The target is an anti-sigma F factor antagonist from Eubacteriales, a type of protein that helps regulate bacterial sporulation. The site is a largely helical surface bordered by strand and loop residues, and the binder is a nanobody. All structures and effects on binding described here are predicted, and none has been measured.

Target sequence: MDISFDVIGKNMIITMEKELDHHNAEIVRNAADKYIYTNKITNIIFDFKKTIFMDSSGIGVILGRYKMVSTLGGKISVVNVRPEVERILLLSGLYKLIKKYESLEEALENENV

Starting nanobody: EVQLVESGGGLVQPGGSLRLSCAASGRTDGSFLYGWFRQAPGKGRELVASIIPAVGFTYYPDSVEGRFTISRDNAKRMVYLQMNSLRAEDTAVYYCAAIGSSPARGLQIYWGQGTQVTVSS

The two are predicted to dock like this:
Amino acid sequence: MDISFDVIGKNMIITMEKELDHHNAEIVRNAADKYIYTNKITNIIFDFKKTIFMDSSGIGVILGRYKMVSTLGGKISVVNVRPEVERILLLSGLYKLIKKYESLEEALENENV
Amino acid sequence: EVQLVESGGGLVQPGGSLRLSCAASGRTDGSFLYGWFRQAPGKGRELVASIIPAVGFTYYPDSVEGRFTISRDNAKRMVYLQMNSLRAEDTAVYYCAAIGSSPARGLQIYWGQGTQVTVSS
């Protein structure tokens, strides 16, 4: 199944698939950059409800989007993080840069659309 | 099979410095994150530094940030931990780790045998 993209206010919601690997990371990078450029969004919310695997390519996508939205004053958030991905995010130190919420609803409420 | 060998531990006075080295051999192709952990007597292992070489990203917990620096030499297959301004509470066995992830095996952590660091006057 394909990665899905939704826009709510200035938030782009990216619903990831089972794996965030090199191939899927490239799809996310290309689509996110296009939506940011054309739709004037400033925040990205990664929804990991389906995601059970991530490698260094996935970390690179998150860091790249963080750098991009930061120049616009925006934030990166993650929701529905499963234990496997949580350990990778924790060990990598990414939580110094991104915000975790327990649900998409919580993330949208806290980012004030 | 991944083999990790630490070196550089020892006895040092408070305020001193040590540089730990970790030599990796064998297959590390699946590893994308390297770290240093420490374990003090009677405590669990805690992460004190990590690096993702492919993107150049590093992490340090607050307890060591500003004092410890992790680095990687890919050509020599070495991971280093520079430890400055050492304190008694830094006394522990320090372990090098290589961390990989695959769909089939999930998160895998490969450990070295450890090197003792003792900070005492």

Residues are numbered sequentially along each chain, not by an antibody scheme. Each step makes replacements in the nanobody and is compared with the parent sequence, the best design up to that point.

The first step, Leu33Ala, shortens a CDR1 residue that rests against target Leu91 and Ser92. The variant underperforms in silico and is discarded. Ala33 makes no lasting contact, and although binder Ile99 now reaches Leu91, this apparently does not make up for the missing leucine.

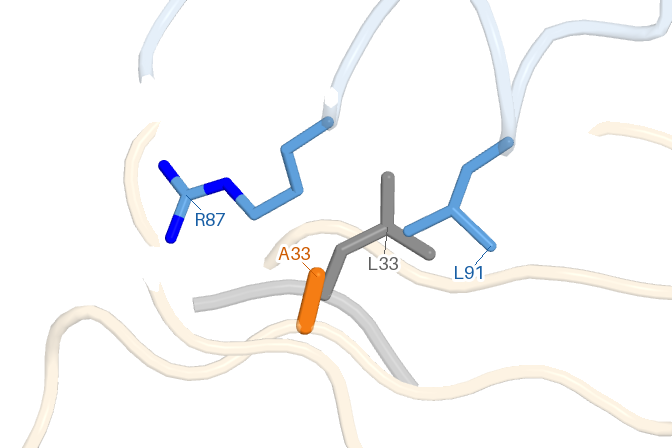
Leu33Ala near target Arg87 and Leu91, with the old binder overlaid on the new pose, the old side chain gray, the new one orange and target residues blue. Dashes in these pictures mark polar contacts in a single prediction; the text goes by what most predictions agree on, which may be fewer bonds.

Tyr59Val removes a CDR2 aromatic ring that lies against target Gly93 and Lys96. It is expected to reduce affinity, so tyrosine stays. Valine touches the same residues, but binder Leu47, Val55 and Phe57 each lose contact, while Ser50 and Ile109 gain some. The broad ring may help seat its neighbors in a way that a small branched side chain cannot.

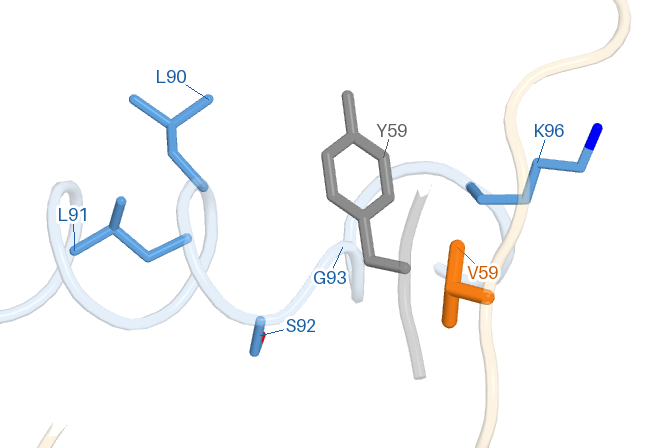
Tyr59Val with target Leu90, Leu91, Ser92, Gly93 and Lys96.

Phe57Asp puts a carboxylate in place of the CDR2 ring that covers target Leu63, Ser92, Gly93, Leu94 and Leu97. This variant underperforms by a wide margin in silico and is dropped. No reliable binding arrangement emerges for it, plausibly because burying a charge among leucines costs hydration and offers no partner in return.

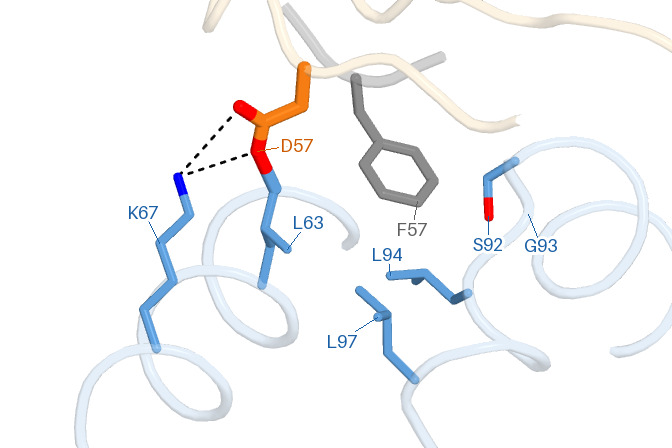
Phe57Asp with target Leu63, Lys67, Ser92, Gly93, Leu94 and Leu97.

In CDR3, Pro103Arg replaces a proline that sits against target Glu19 and Phe53. The replacement is expected to enhance affinity and enters the parent sequence. Arginine preserves that packing and adds salt bridges to target Glu19 and Asp21. A long, positive side chain probably suits this acidic loop well enough to outweigh the lost contact between binder Phe32 and target Asp55.

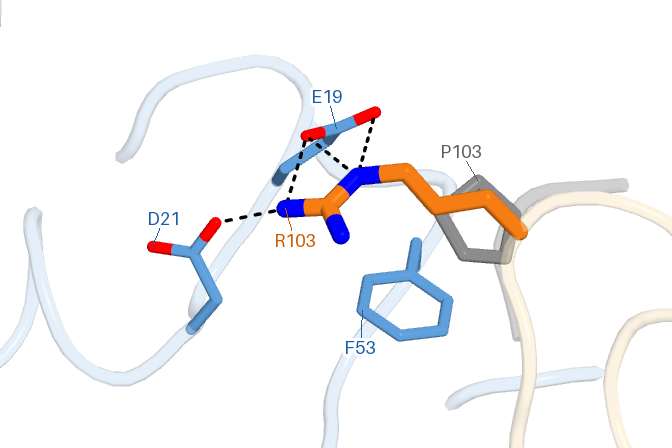
Pro103Arg with target Glu19, Asp21 and Phe53.

Ala54Asp alters a CDR2 residue that has no persistent contact with the target. The variant performs about as well as the parent sequence in silico, and alanine is retained. Asp54 does form a hydrogen bond to target Ser56, but such a bond may merely substitute for one that the groups already make with water.

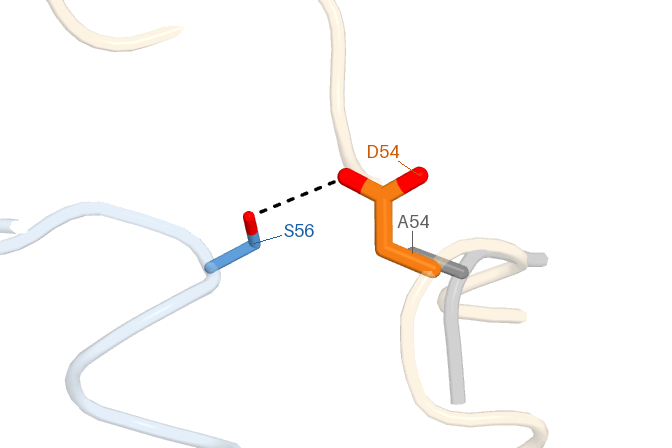
Ala54Asp with target Ser56.

Tyr59Thr + Ile99Tyr changes both the tyrosine beside target Gly93 and Lys96 and a CDR3 isoleucine that touches target Leu91 in the current parent sequence. Together they are expected to reduce affinity, and neither is kept. Thr59 reaches only Gly93, while Tyr99 still meets Leu91. Binder Ser101 and Ile109 pick up contacts, but CDR1 loses its packing on target Ser56, Ile88 and Leu91. Either replacement could be responsible.

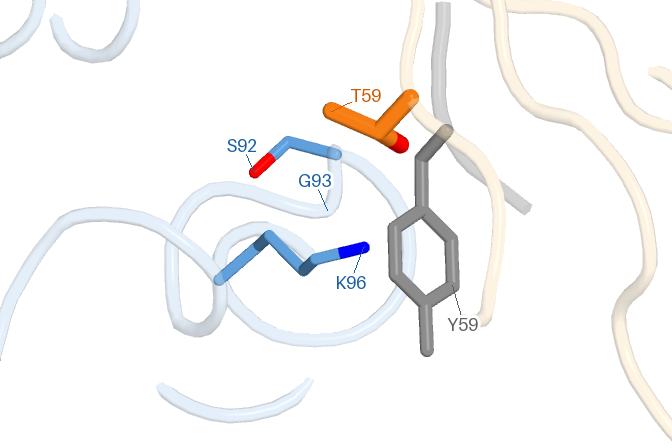
Tyr59Thr, from the paired replacement, with target Ser92, Gly93 and Lys96.

Tyr59Leu + Ile109Ser again removes the ring from target Gly93 and Lys96, along with a CDR3 isoleucine that only grazes target Arg87 and Leu91. The pair underperforms in silico, leaving the parent sequence unchanged. Leu59 keeps the tyrosine's partners and adds target Leu97, whereas Ser109 has no stable contact. New backbone hydrogen bonds appear elsewhere, yet CDR1 again loses packing on Ser56, Ile88 and Leu91. The effects cannot be separated, although every variant lacking Tyr59 has fallen short, which suggests that the ring matters.

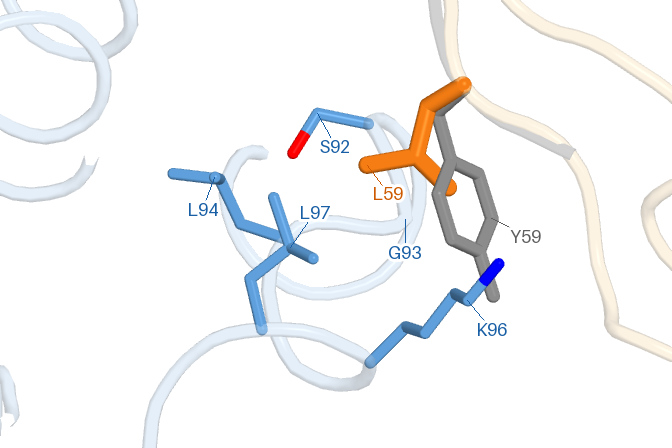
Tyr59Leu with target Ser92, Gly93, Leu94, Lys96 and Leu97, the old binder overlaid on the new pose.

Arg103Glu reverses the charge of the residue that pairs with target Glu19 and Asp21 and leans on Phe53. Affinity is expected to fall, so arginine remains. Glu103 lies close to the target's carboxylates, where repulsion is likely, and binder Ser101 loses its hydrogen bond to the backbone of target Met54. This supports charge complementarity as the source of arginine's advantage.

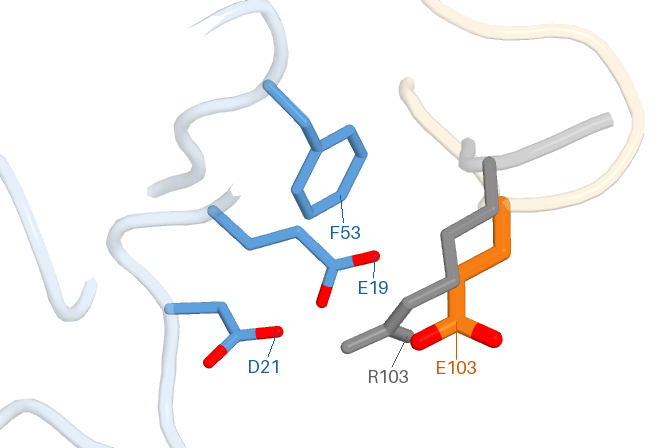
Arg103Glu with target Glu19, Asp21 and Phe53.

Ser101Met replaces the CDR3 serine that hydrogen-bonds to the backbone of target Met54. The variant outperforms the parent sequence in silico and succeeds it. Methionine gives up the hydrogen bond but packs against target Phe53, Met54, Glu84 and Ile88. Binder Phe32 also gains contact with Met54 and Asp55, and Tyr59 with Ser92. The long, flexible side chain probably fills a mostly nonpolar space between strand and helix that serine leaves open.

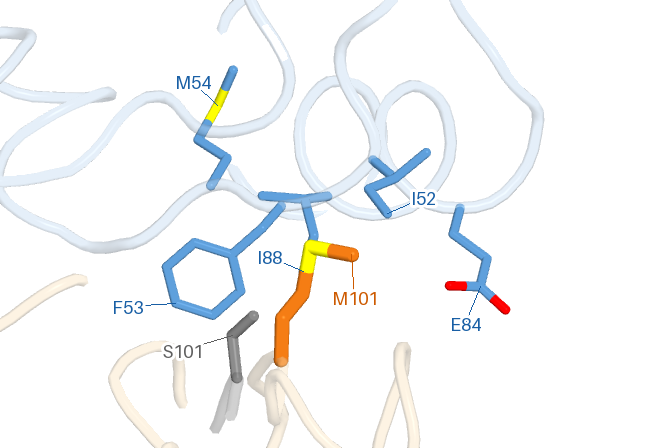
Ser101Met with target Ile52, Phe53, Met54, Glu84 and Ile88.

Met101Val substitutes a short, branched side chain for the methionine lying among target Phe53, Met54, Glu84 and Ile88. It is expected to reduce affinity and is not adopted. Valine touches only Phe53 and Ile88, and the recently gained contacts of Phe32 with Met54 and Tyr59 with Ser92 disappear. Reach thus seems to matter here as well as hydrophobicity.

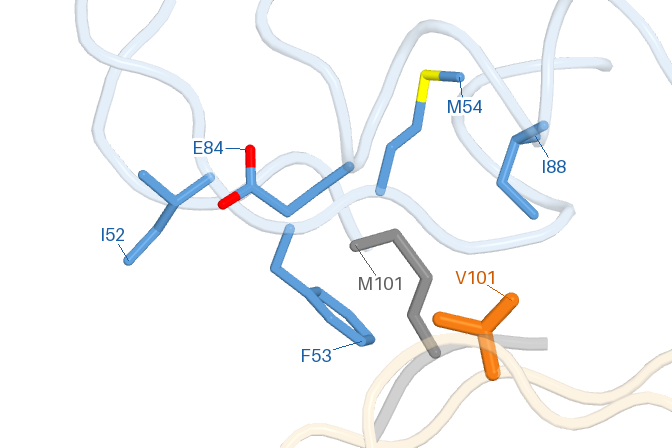
Met101Val with target Ile52, Phe53, Met54, Glu84 and Ile88.

Phe57Met + Ser102Thr changes the ring now resting on target Leu63, Gly93, Leu94 and Leu97, together with a CDR3 serine that just brushes target Phe53. In silico the combination outperforms the parent sequence, and both replacements are carried forward. Met57 contacts only Gly93 and Leu94, and Thr102 remains marginal. Binder Ile52 gains target Ser92, while Phe32 loses Met54. These contacts do not explain the gain, and neither replacement can be credited alone. Position 57 does appear to accept a flexible nonpolar side chain, in contrast to aspartate.

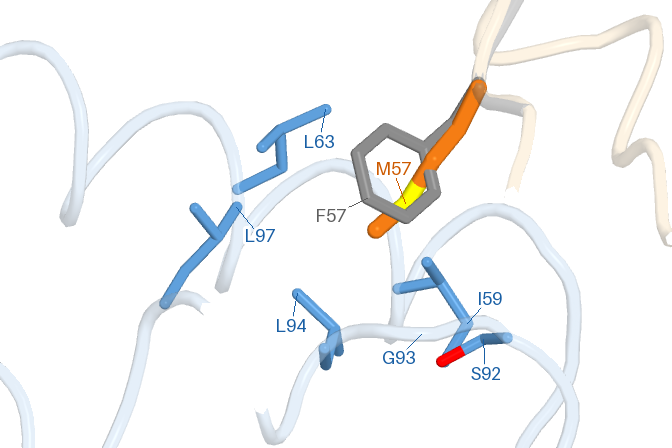
Phe57Met, from the paired replacement, with target Ile59, Leu63, Ser92, Gly93, Leu94 and Leu97.

Val55Gly deletes a CDR2 side chain that now packs against target Ser56 and Gly60. A large reduction in affinity is expected, and valine is kept. Gly55 makes no steady contact, and binder Phe32, Ile52 and Met57 lose packing, with only Met101 gaining some. Valine probably fits the helix surface left exposed by these small target residues, and glycine may also loosen the loop.

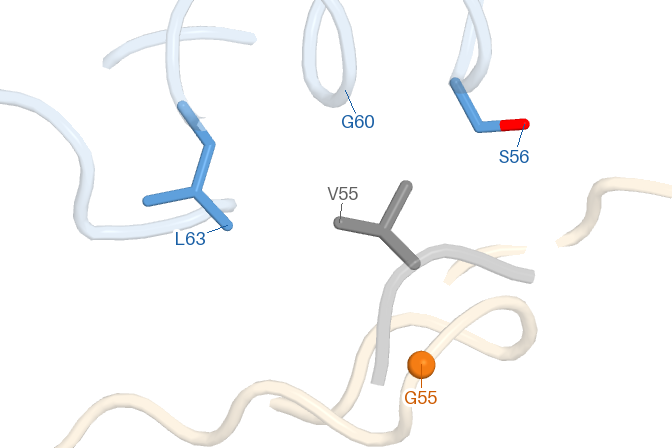
Val55Gly with target Ser56, Gly60 and Leu63.

Met101Val is next tested in the updated parent sequence, where methionine touches target Phe53, Met54 and Ile88. Here it underperforms markedly in silico and is again rejected. Valine still fails to reach Met54, binder Phe32 loses target Asp55, and Val55 loses Ser56 and Gly60. The disturbance extends into CDR2, which may explain why the same replacement costs more in this background.

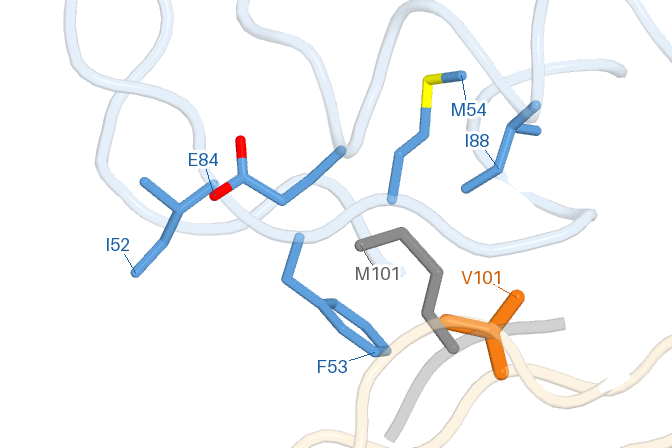
Met101Val in the updated parent sequence, with target Ile52, Phe53, Met54, Glu84 and Ile88.

Met101Asn + Arg103Lys replaces the methionine on target Phe53, Met54 and Ile88 and the arginine paired with target Glu19 and Asp21. The pair is expected to reduce affinity sharply, so both parent residues stay. Lys103 maintains the packing and salt bridges of arginine. Asn101 touches Phe53 and hydrogen-bonds to the Met54 backbone, but no longer meets Ile88. Binder Phe32 and Val55 lose packing, and Leu107 loses a backbone hydrogen bond to target Glu84. Reduced nonpolar burial at position 101 is the likelier cause, though lysine is not tested alone.

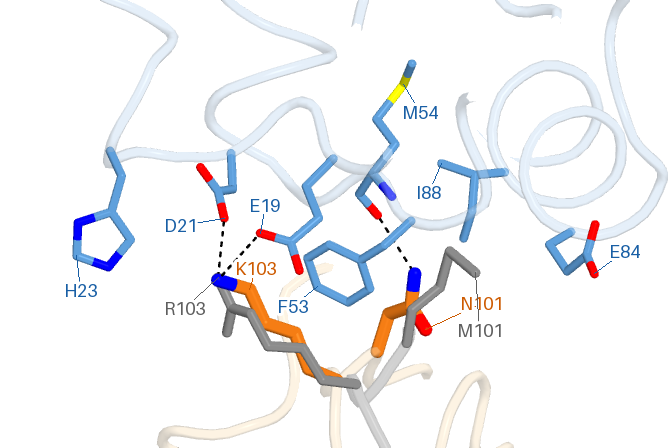
Met101Asn + Arg103Lys with target Glu19, Asp21, His23, Phe53, Met54, Glu84 and Ile88.

Ile52Met exchanges a branched CDR2 residue, set against target Ile59 and Ser92, for an unbranched one. The variant underperforms severely in silico and is set aside. Met52 keeps Ile59 but trades Ser92, which binder Met57 takes up, for target Ser56. Meanwhile binder Val55 loses Ser56 and Gly60, and Phe32 loses Asp55. The longer side chain may crowd its neighbors off the target.

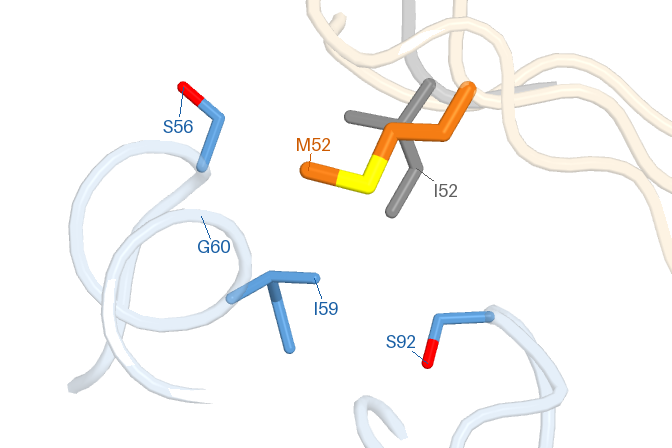
Ile52Met with target Ser56, Ile59, Gly60 and Ser92.

Ile109Val trims a CDR3 residue that makes only glancing contact with target Arg87. Affinity is expected to be essentially unchanged, and isoleucine is retained. Val109 has no consistent contact, so this peripheral position probably contributes little.

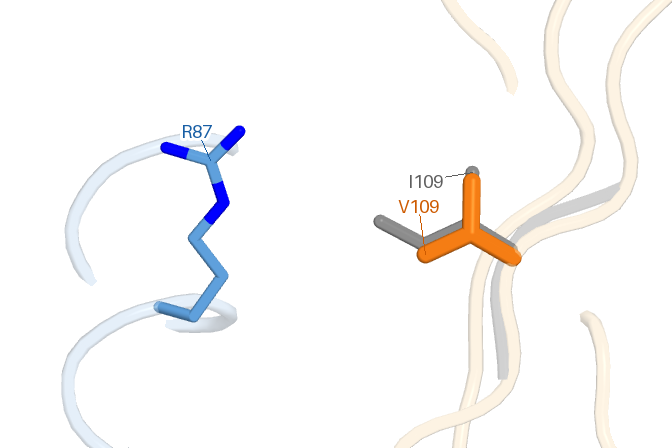
Ile109Val with target Arg87.

The best design overall carries Phe57Met + Ser101Met + Ser102Thr + Pro103Arg. It far outperforms the starting nanobody in silico, and its interface is predicted with confidence.

Final nanobody: EVQLVESGGGLVQPGGSLRLSCAASGRTDGSFLYGWFRQAPGKGRELVASIIPAVGMTYYPDSVEGRFTISRDNAKRMVYLQMNSLRAEDTAVYYCAAIGMTRARGLQIYWGQGTQVTVSS

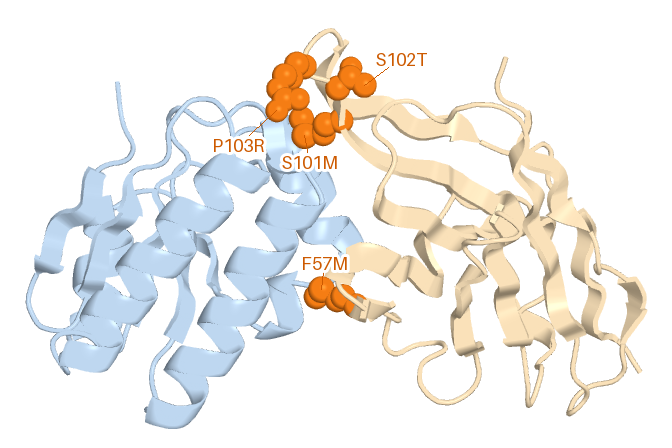
The final complex, with the target pale blue, the binder pale orange and side chains that differ from the start shown as orange spheres.

For this target, the predictions favor a closely fitted nonpolar center with complementary charges at its edges. In CDR3, they favor a long hydrophobic side chain at position 101, against target Phe53, Met54 and Ile88, and arginine at 103, facing target Glu19 and Asp21. In CDR2, they favor compact, branched residues at 52 and 55 along the target helix from Ser56 to Gly60, a nonpolar residue at 57 near Leu94, and tyrosine at 59 over Gly93 and Lys96. Leu33 in CDR1 is preferred to alanine against target Leu91 and Ser92. Binder Phe32 on target Asp55, Ser56 and Ile88, framework packing around Leu91, and salt bridges from binder Asp62 and Glu65 to target Lys96 also feature in the modelled interface, although no step tests them.

The predictions disfavor acidic residues at 57 or 103, smaller side chains at 33, 55, 59 or 101, and methionine at 52. An added hydrogen bond at 54 or a slight trim at 109 makes little computed difference.